# Reading a nanobody's interface with a MerR family regulator

The nanobody covers a patch of helices and an adjoining loop on a MerR family transcriptional regulator from Alphaproteobacteria. All structures and changes in binding described here are computed, and none has been checked by measurement.

Target: MRIGELARETGISISRIRFYEARELLPQAPRTANGYRSYGAEAANALRFVDRAQRLGFSLAEIKGAIPAPNGSTPSLSAIVAALRQKDEEIDRLIQDATAKKQAIAALLEELRCAT

Starting nanobody: QVQLVESGGGPVEAGGSLRLSCAASGRTSSIFAMAWFRQAPGKEREFLSVLLNNPWWQSIADSVKGRFTMSRDPAKITVYLQMNGLKPEDTAVYYCAAARRYDGSDGTEPSDYDDWGQGTQVTVSS

Here is the predicted structure of the unmutated complex.
């Protein structure tokens, strides 16, 4: 399929598809005899995986380490679940830290109100 | 219950291509993942590919990577196995399977699946 069909099928914009291609986050699409890039189901599958992971806050390095090379393996489902659980814990720590900072700011504002 | 019906099998010459389909019916809203397996005569069922119902993740067995591709119809619970560069050793009954829940597994074992189709025969002649 051409890039426009890939975008319609996945719901991911052409500009984002090209961004992922430029970053080597997608399988390389072969060119046809007519010179346009031909995308298969493997490209659509990789695109969905990469886009989902980026929206969840995984870094490009984390995503690139998980994408298949031409002769490499897709990560197992258990490995992906472990990475998701680790990211979830990381985000919990960020929330806890932000909550503590917000409470400290509130305490300082109250001290300043009382000092006046 | 989920009912699975495979189609698209048949005879094919070596180097040829086939596209298998698996249509799901019944309680299809409960499907978490669908997979393809095959069973050659005298062999155990071999994992080929698995795709989540929300298709953000899939896996394909190394033995068929680059030749076989699993996909699904976005509009319905139908999955496909595109088989290219077929070899006589690909001769087998091909099965579609569905799992209703994530159970912590990688989805590569027959015991990971709740519902099975009757299979479709693929015969690759030399």
């Amino acid at each position: 399929m051409r890039i426009g069909e890939l975008a319609r099928e996945t719901g991911i914009s052409i500009s984002r598809i090209r961004f992922y291609e430029a970053r080597e986050l997608l399988p390389q699409a072969p060119r046809t005899a007519n010179g346009y890039r031909s995308y298969g189901a493997e490209a659509a599958n990789a695109l969905r995986f990469v886009d989902r992971a980026q929206r969840l806050g995984f870094s490009l390095a984390e995503i690139k380490g998980a994408i298949p090379a031409p002769n490499g393996s897709t990560p197992s489902l258990s490995a992906i679940v472990a990475a998701l659980r680790q990211k979830d814990e990381e985000i919990d720590r960020l929330i806890q830290d932000a909550t503590a900072k917000k409470q400290a700011i509130a305490a300082l504002l109250e001290e300043l109100r009382c000092a006046t | 219950q989920v009912q699975l019906v495979e189609s698209g099998g048949g005879p094919v010459e070596a180097g040829g291509s086939l596209r298998l389909s698996c249509a799901a019916s019944g309680r299809t809203s409960s499907i978490f993942a669908m997979a393809w397996f095959r069973q050659a005569p005298g062999k155990e069922r071999e994992f080929l590919s698995v795709l989540l119902n929300n298709p953000w993740w899939q896996s394909i067995a190394d033995s068929v990577k680059g030749r076989f591709t699993m996909s699904r119809d976005p509009a319905k619970i139908t999955v496909y196995l595109q088989m290219n560069g077929l070899k006589p050793e690909d001769t087998a009954v091909y099965y579609c399977a569905a799992a209703r829940r994530y159970d912590g597994s990688d989805g590569t074992e027959p015991s990971d699946y709740d519902d099975w189709g009757q299979g479709t025969q693929v015969t690759v002649s030399s």

Numbering runs sequentially along each chain, without an antibody scheme. Every replacement is in the nanobody.

## Candidate 1

Problem: In CDR3, Tyr102 rests on target Leu77 and Val81, and Gly104 grazes Ser78. Is Y102K with G104L predicted to bind better, worse or the same as the start?

Solution: Far worse. No reliable pose emerges. Putting a charge against hydrophobic residues or losing glycine's flexibility could be responsible; the two cannot be separated.

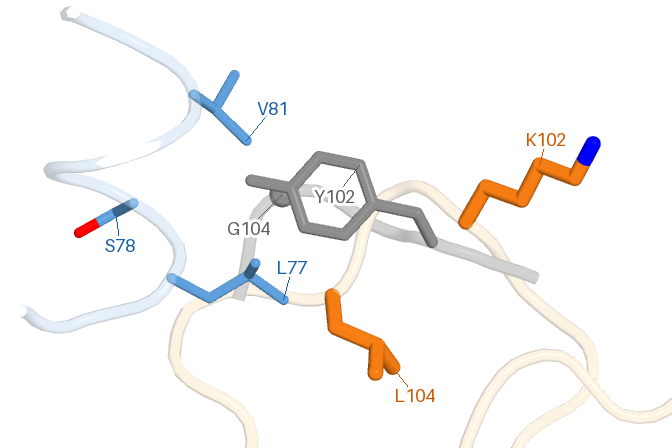
Y102K and G104L overlaid on the earlier pose near target Leu77, Ser78 and Val81, with old side chains gray, new ones orange and target residues blue. Here and below, any dashes link polar atoms that lie close in one sampled model; the discussion ignores those that don't recur across predictions.

## Candidate 2

Problem: Phe32 in CDR1 brushes target Leu77. Would F32E be expected to help or hurt binding?

Solution: Hurt, badly. The model finds no convincing pose. So light a contact hardly explains this; the ring may support the nanobody's own loops.

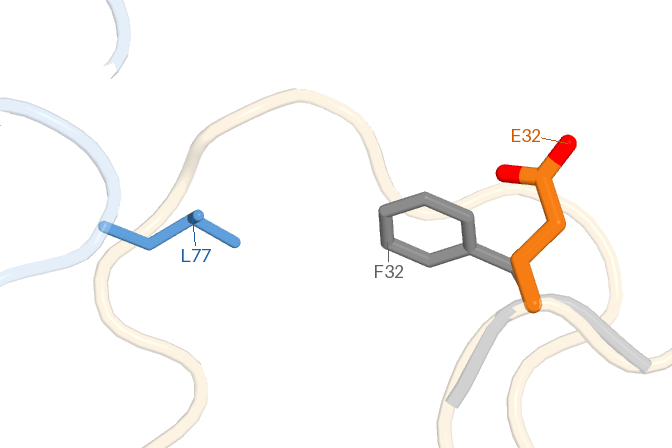
F32E overlaid on the earlier pose beside target Leu77.

## Candidate 3

Problem: Gln58 in CDR2 packs against target Asn45 and hydrogen-bonds to it. Assess whether Q58S gains or loses predicted affinity.

Solution: It gains a great deal, becoming the best design so far. Serine only skims target Asn45 and Thr74, so contacts do not explain the gain. Perhaps glutamine fits awkwardly.

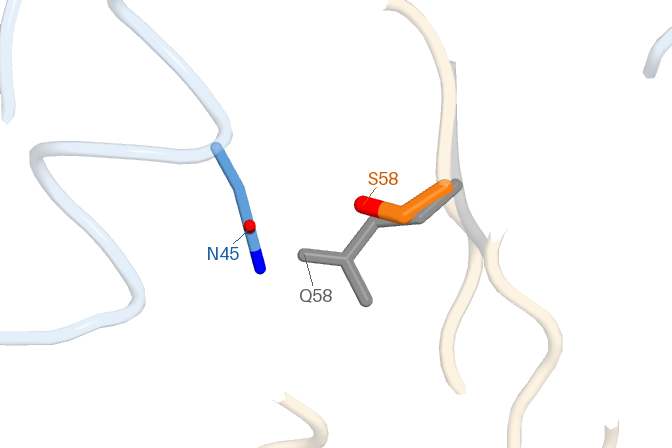
Q58S beside target Asn45.

## Candidate 4

Problem: Pro55 in CDR2 lies against target Arg48. Is P55F predicted to be better, worse or the same?

Solution: Better, and it is carried forward. The pose shifts, and Phe55 meets target Phe49, Arg52, Ala53, Leu56, Ile80 and Leu84, while the nanobody's Trp56 leaves Arg52 and Ile80 and reaches Asn45. Covering this largely hydrophobic patch probably contributes.

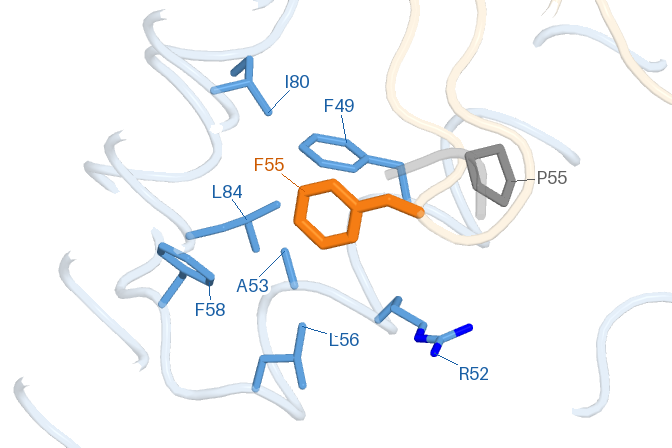
P55F near target Phe49, Arg52, Ala53, Leu56, Phe58, Ile80 and Leu84, with the old binder overlaid on the new pose.

## Candidate 5

Problem: Trp56 now contacts target Asn45, Arg48 and Phe49. Would W56Y help or hurt the modelled interaction?

Solution: Neither, really, so Trp56 stays. Tyrosine keeps those partners and adds Arg52, suggesting that either ring can cover this spot.

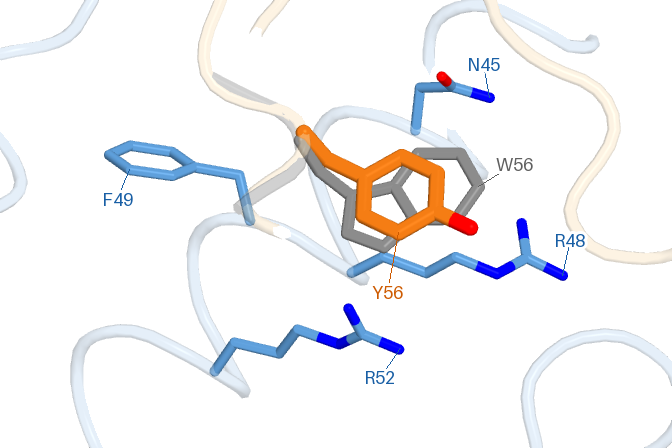
W56Y with target Asn45, Arg48, Phe49 and Arg52.

## Candidate 6

Problem: Ser58 now grazes target Pro68 and Thr74. Is S58Y likely to gain or lose predicted affinity?

Solution: Likely neither, and Ser58 stays. Tyrosine packs on Pro68, and framework Arg19 forms a salt bridge with target Glu42. Other framework contacts disappear, perhaps offsetting these.

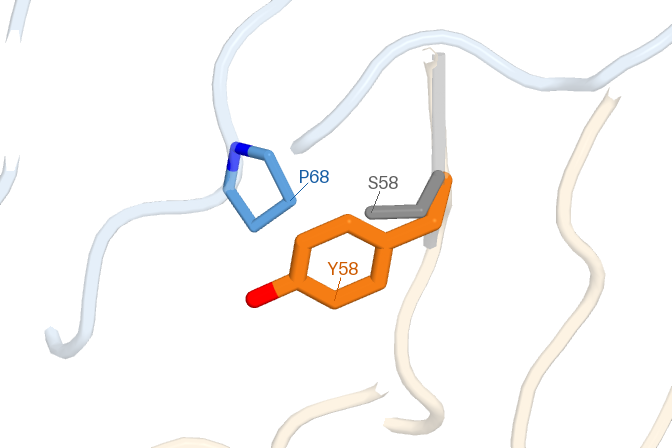
S58Y beside target Pro68.

## Candidate 7

Problem: Asp106 in CDR3 hydrogen-bonds to target Ser76 and Ser78. Is computed binding better, worse or the same with D106R?

Solution: About the same, so it is not kept. A backbone hydrogen bond to target Leu77 replaces the serine bonds, which appear dispensable.

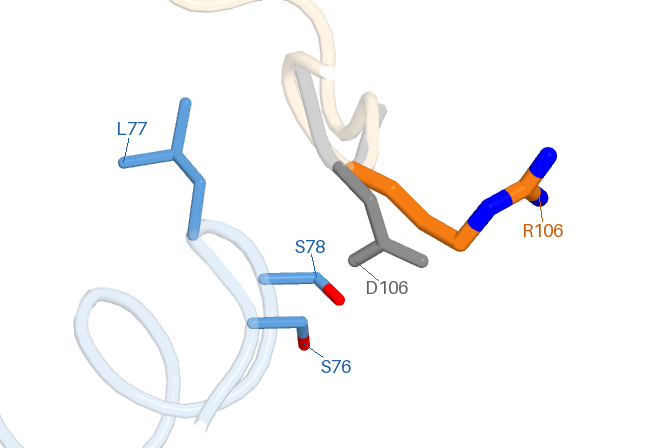
D106R with target Ser76, Leu77 and Ser78.

## Candidate 8

Problem: Gly107 in CDR3 just reaches target Leu77. Should G107L help or hurt predicted binding?

Solution: Neither, and glycine stays. Leucine packs against Leu77, but the nanobody's Asp106 loses target Ser76, possibly an even trade.

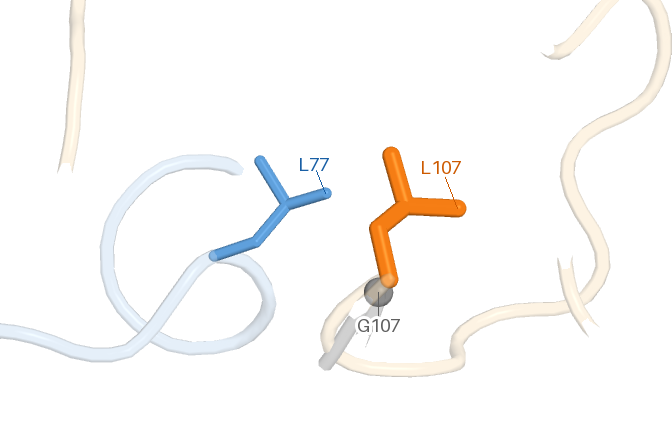
G107L beside target Leu77.

## Candidate 9

Problem: Asp103 in CDR3 has no lasting target contact. Assess whether D103S gains or loses modelled affinity.

Solution: It probably holds, and Asp103 remains. Serine makes no lasting contact either, which likely explains the indifference.

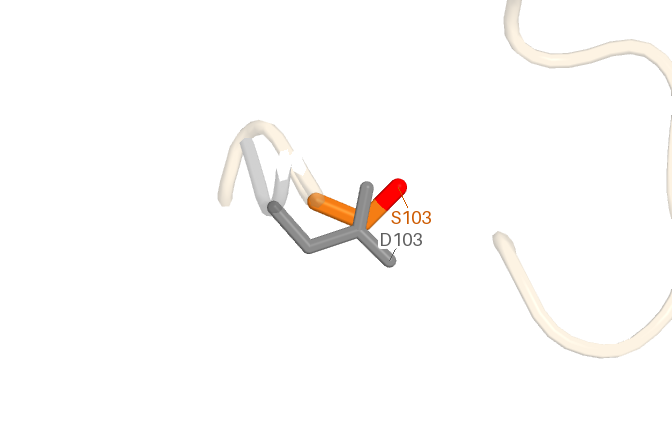
D103S, with no target residue close enough to draw.

## Candidate 10

Problem: Ser58 still lightly touches target Pro68 and Thr74. Is S58F predicted to be better, worse or the same?

Solution: Worse, so it is dropped. Phenylalanine settles on target Asn45, which the nanobody's Trp56 loses, and Trp57 leaves target Ala66. Unlike tyrosine, this ring lacks a hydroxyl and seems to sit where it disturbs its neighbours.

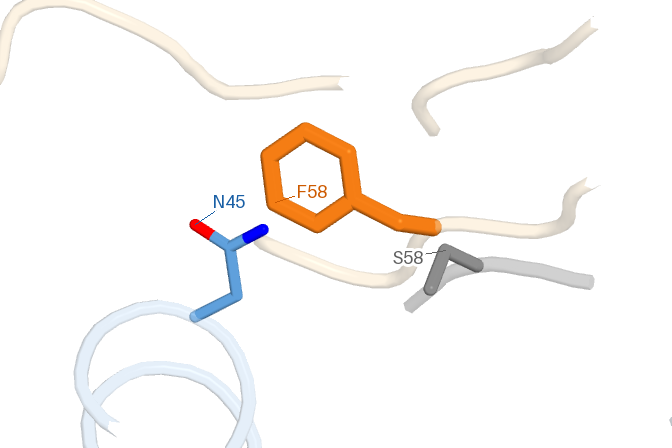
S58F beside target Asn45.

## Candidate 11

Problem: Trp56 contacts target Asn45, Arg48 and Phe49, while Ser58 skims Pro68 and Thr74. Would W56Y and S58Y together be expected to help or hurt?

Solution: Help, making this the best design so far. Tyr56 keeps the packing and adds a hydrogen bond from its backbone to Asn45; Tyr58 rests on Pro68. Neither replacement helped alone, so the gain seems to need both, perhaps because the smaller ring at 56 lets the loop settle around Tyr58.

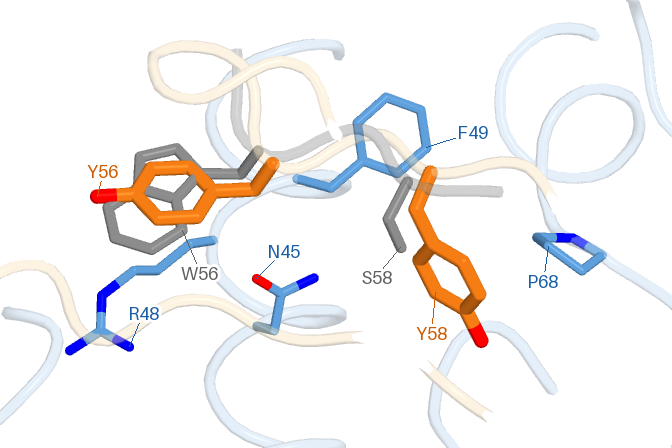
W56Y and S58Y with target Asn45, Arg48, Phe49 and Pro68.

## Candidate 12

Problem: Phe55 covers target Phe49, Arg52, Ala53, Leu56, Ile80 and Leu84. Is F55L likely to gain or lose computed affinity?

Solution: Likely neither, so Phe55 stays. Leucine keeps only Phe49 and Arg52, suggesting that a hydrophobic side chain here need not cover the whole patch.

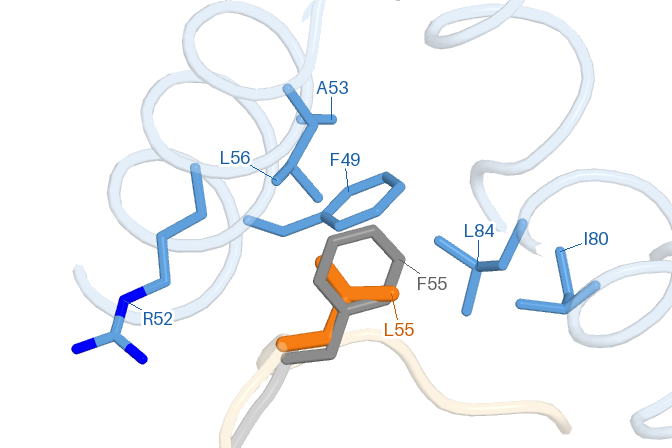
F55L near target Phe49, Arg52, Ala53, Leu56, Ile80 and Leu84.

## Candidate 13

Problem: Trp57 in CDR2 packs on target Phe49, Ala66, Ser76, Leu77 and Ile80 and hydrogen-bonds to Ala66's backbone. Tyr58 touches target Pro68. Is W57Y with Y58L predicted to be better, worse or the same?

Solution: Worse, and both are discarded. Tyr57 loses Ala66 and Ser76 but bonds to the target backbone at Pro75 and Leu77. Leu58 retains Pro68, while Tyr56 loses its bond to target Asn45. Either replacement could be responsible.

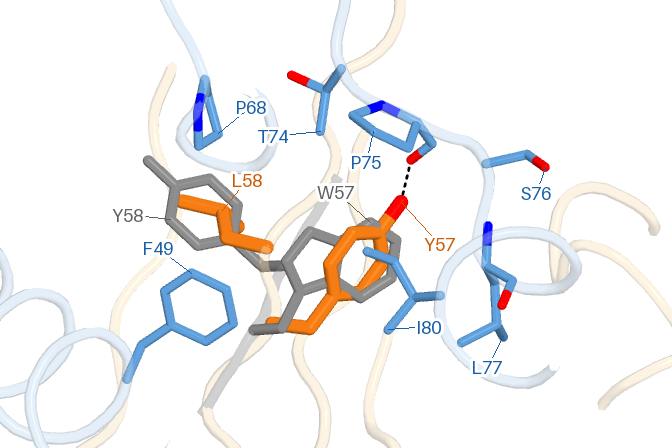
W57Y and Y58L with target Phe49, Pro68, Thr74, Pro75, Ser76, Leu77 and Ile80.

## Candidate 14

Problem: Tyr58 rests on target Pro68. Would Y58I help or hurt in the prediction?

Solution: Hurt, so tyrosine stays. Isoleucine still reaches Pro68, but Tyr56 loses its bond to target Asn45 and Phe55 leaves target Ile80. The branched side chain may unsettle CDR2.

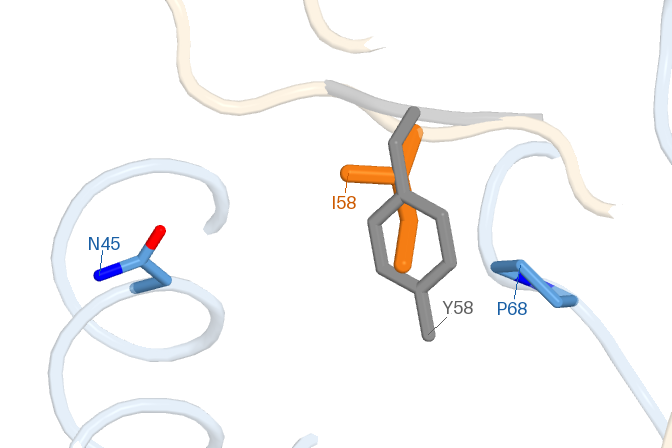
Y58I with target Asn45 and Pro68.

## Candidate 15

Problem: Trp57 spans target Phe49, Ala66, Ser76, Leu77 and Ile80. Assess whether W57F gains or loses predicted affinity.

Solution: It loses, and is not kept. Phenylalanine retains only Phe49 and Ile80, and Tyr56's bond to target Asn45 disappears again. Tryptophan's larger ring and its NH, which can bond to Ala66's backbone, probably both matter.

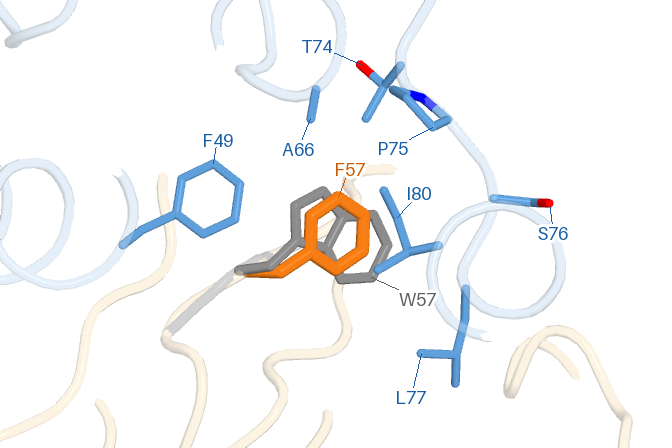
W57F near target Phe49, Ala66, Thr74, Pro75, Ser76, Leu77 and Ile80.

## What the target wants

The overall best is candidate 11, carrying P55F, W56Y and Q58Y relative to the start. It is predicted to bind far better, with a confidently modelled interface.

Final nanobody: QVQLVESGGGPVEAGGSLRLSCAASGRTSSIFAMAWFRQAPGKEREFLSVLLNNFYWYSIADSVKGRFTMSRDPAKITVYLQMNGLKPEDTAVYYCAAARRYDGSDGTEPSDYDDWGQGTQVTVSS

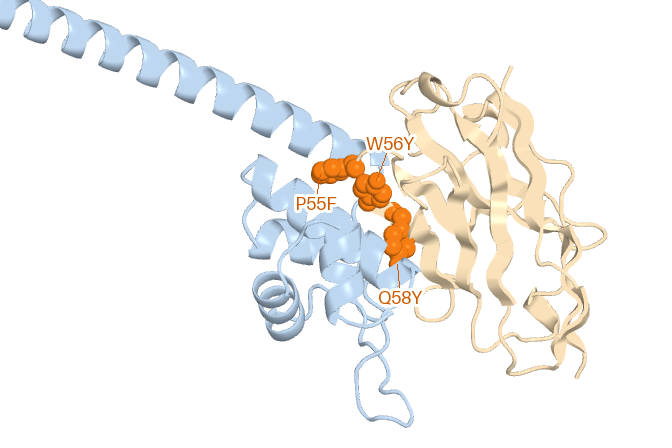
The final complex, with the target pale blue, the nanobody pale orange and side chains that differ from the start as orange spheres.

The predictions favor an interface carried by CDR2. Position 55 suits phenylalanine or leucine against target Phe49 and Arg52. Position 57 prefers tryptophan, bridging target Phe49, Ala66, Leu77 and Ile80. Tyrosines at 56 and 58 do best as a pair, the first against target Asn45, Arg48 and Phe49, the second on Pro68. CDR3 adds Tyr102 on target Leu77 and Val81, and tolerates the single replacements tried at 103, 106 and 107.

The predictions disfavor glutamate at 32, Y102K combined with G104L, and a smaller ring at 57. At 58, glutamine, phenylalanine and isoleucine each fare worse than the hydroxyl-bearing serine or tyrosine they are compared with.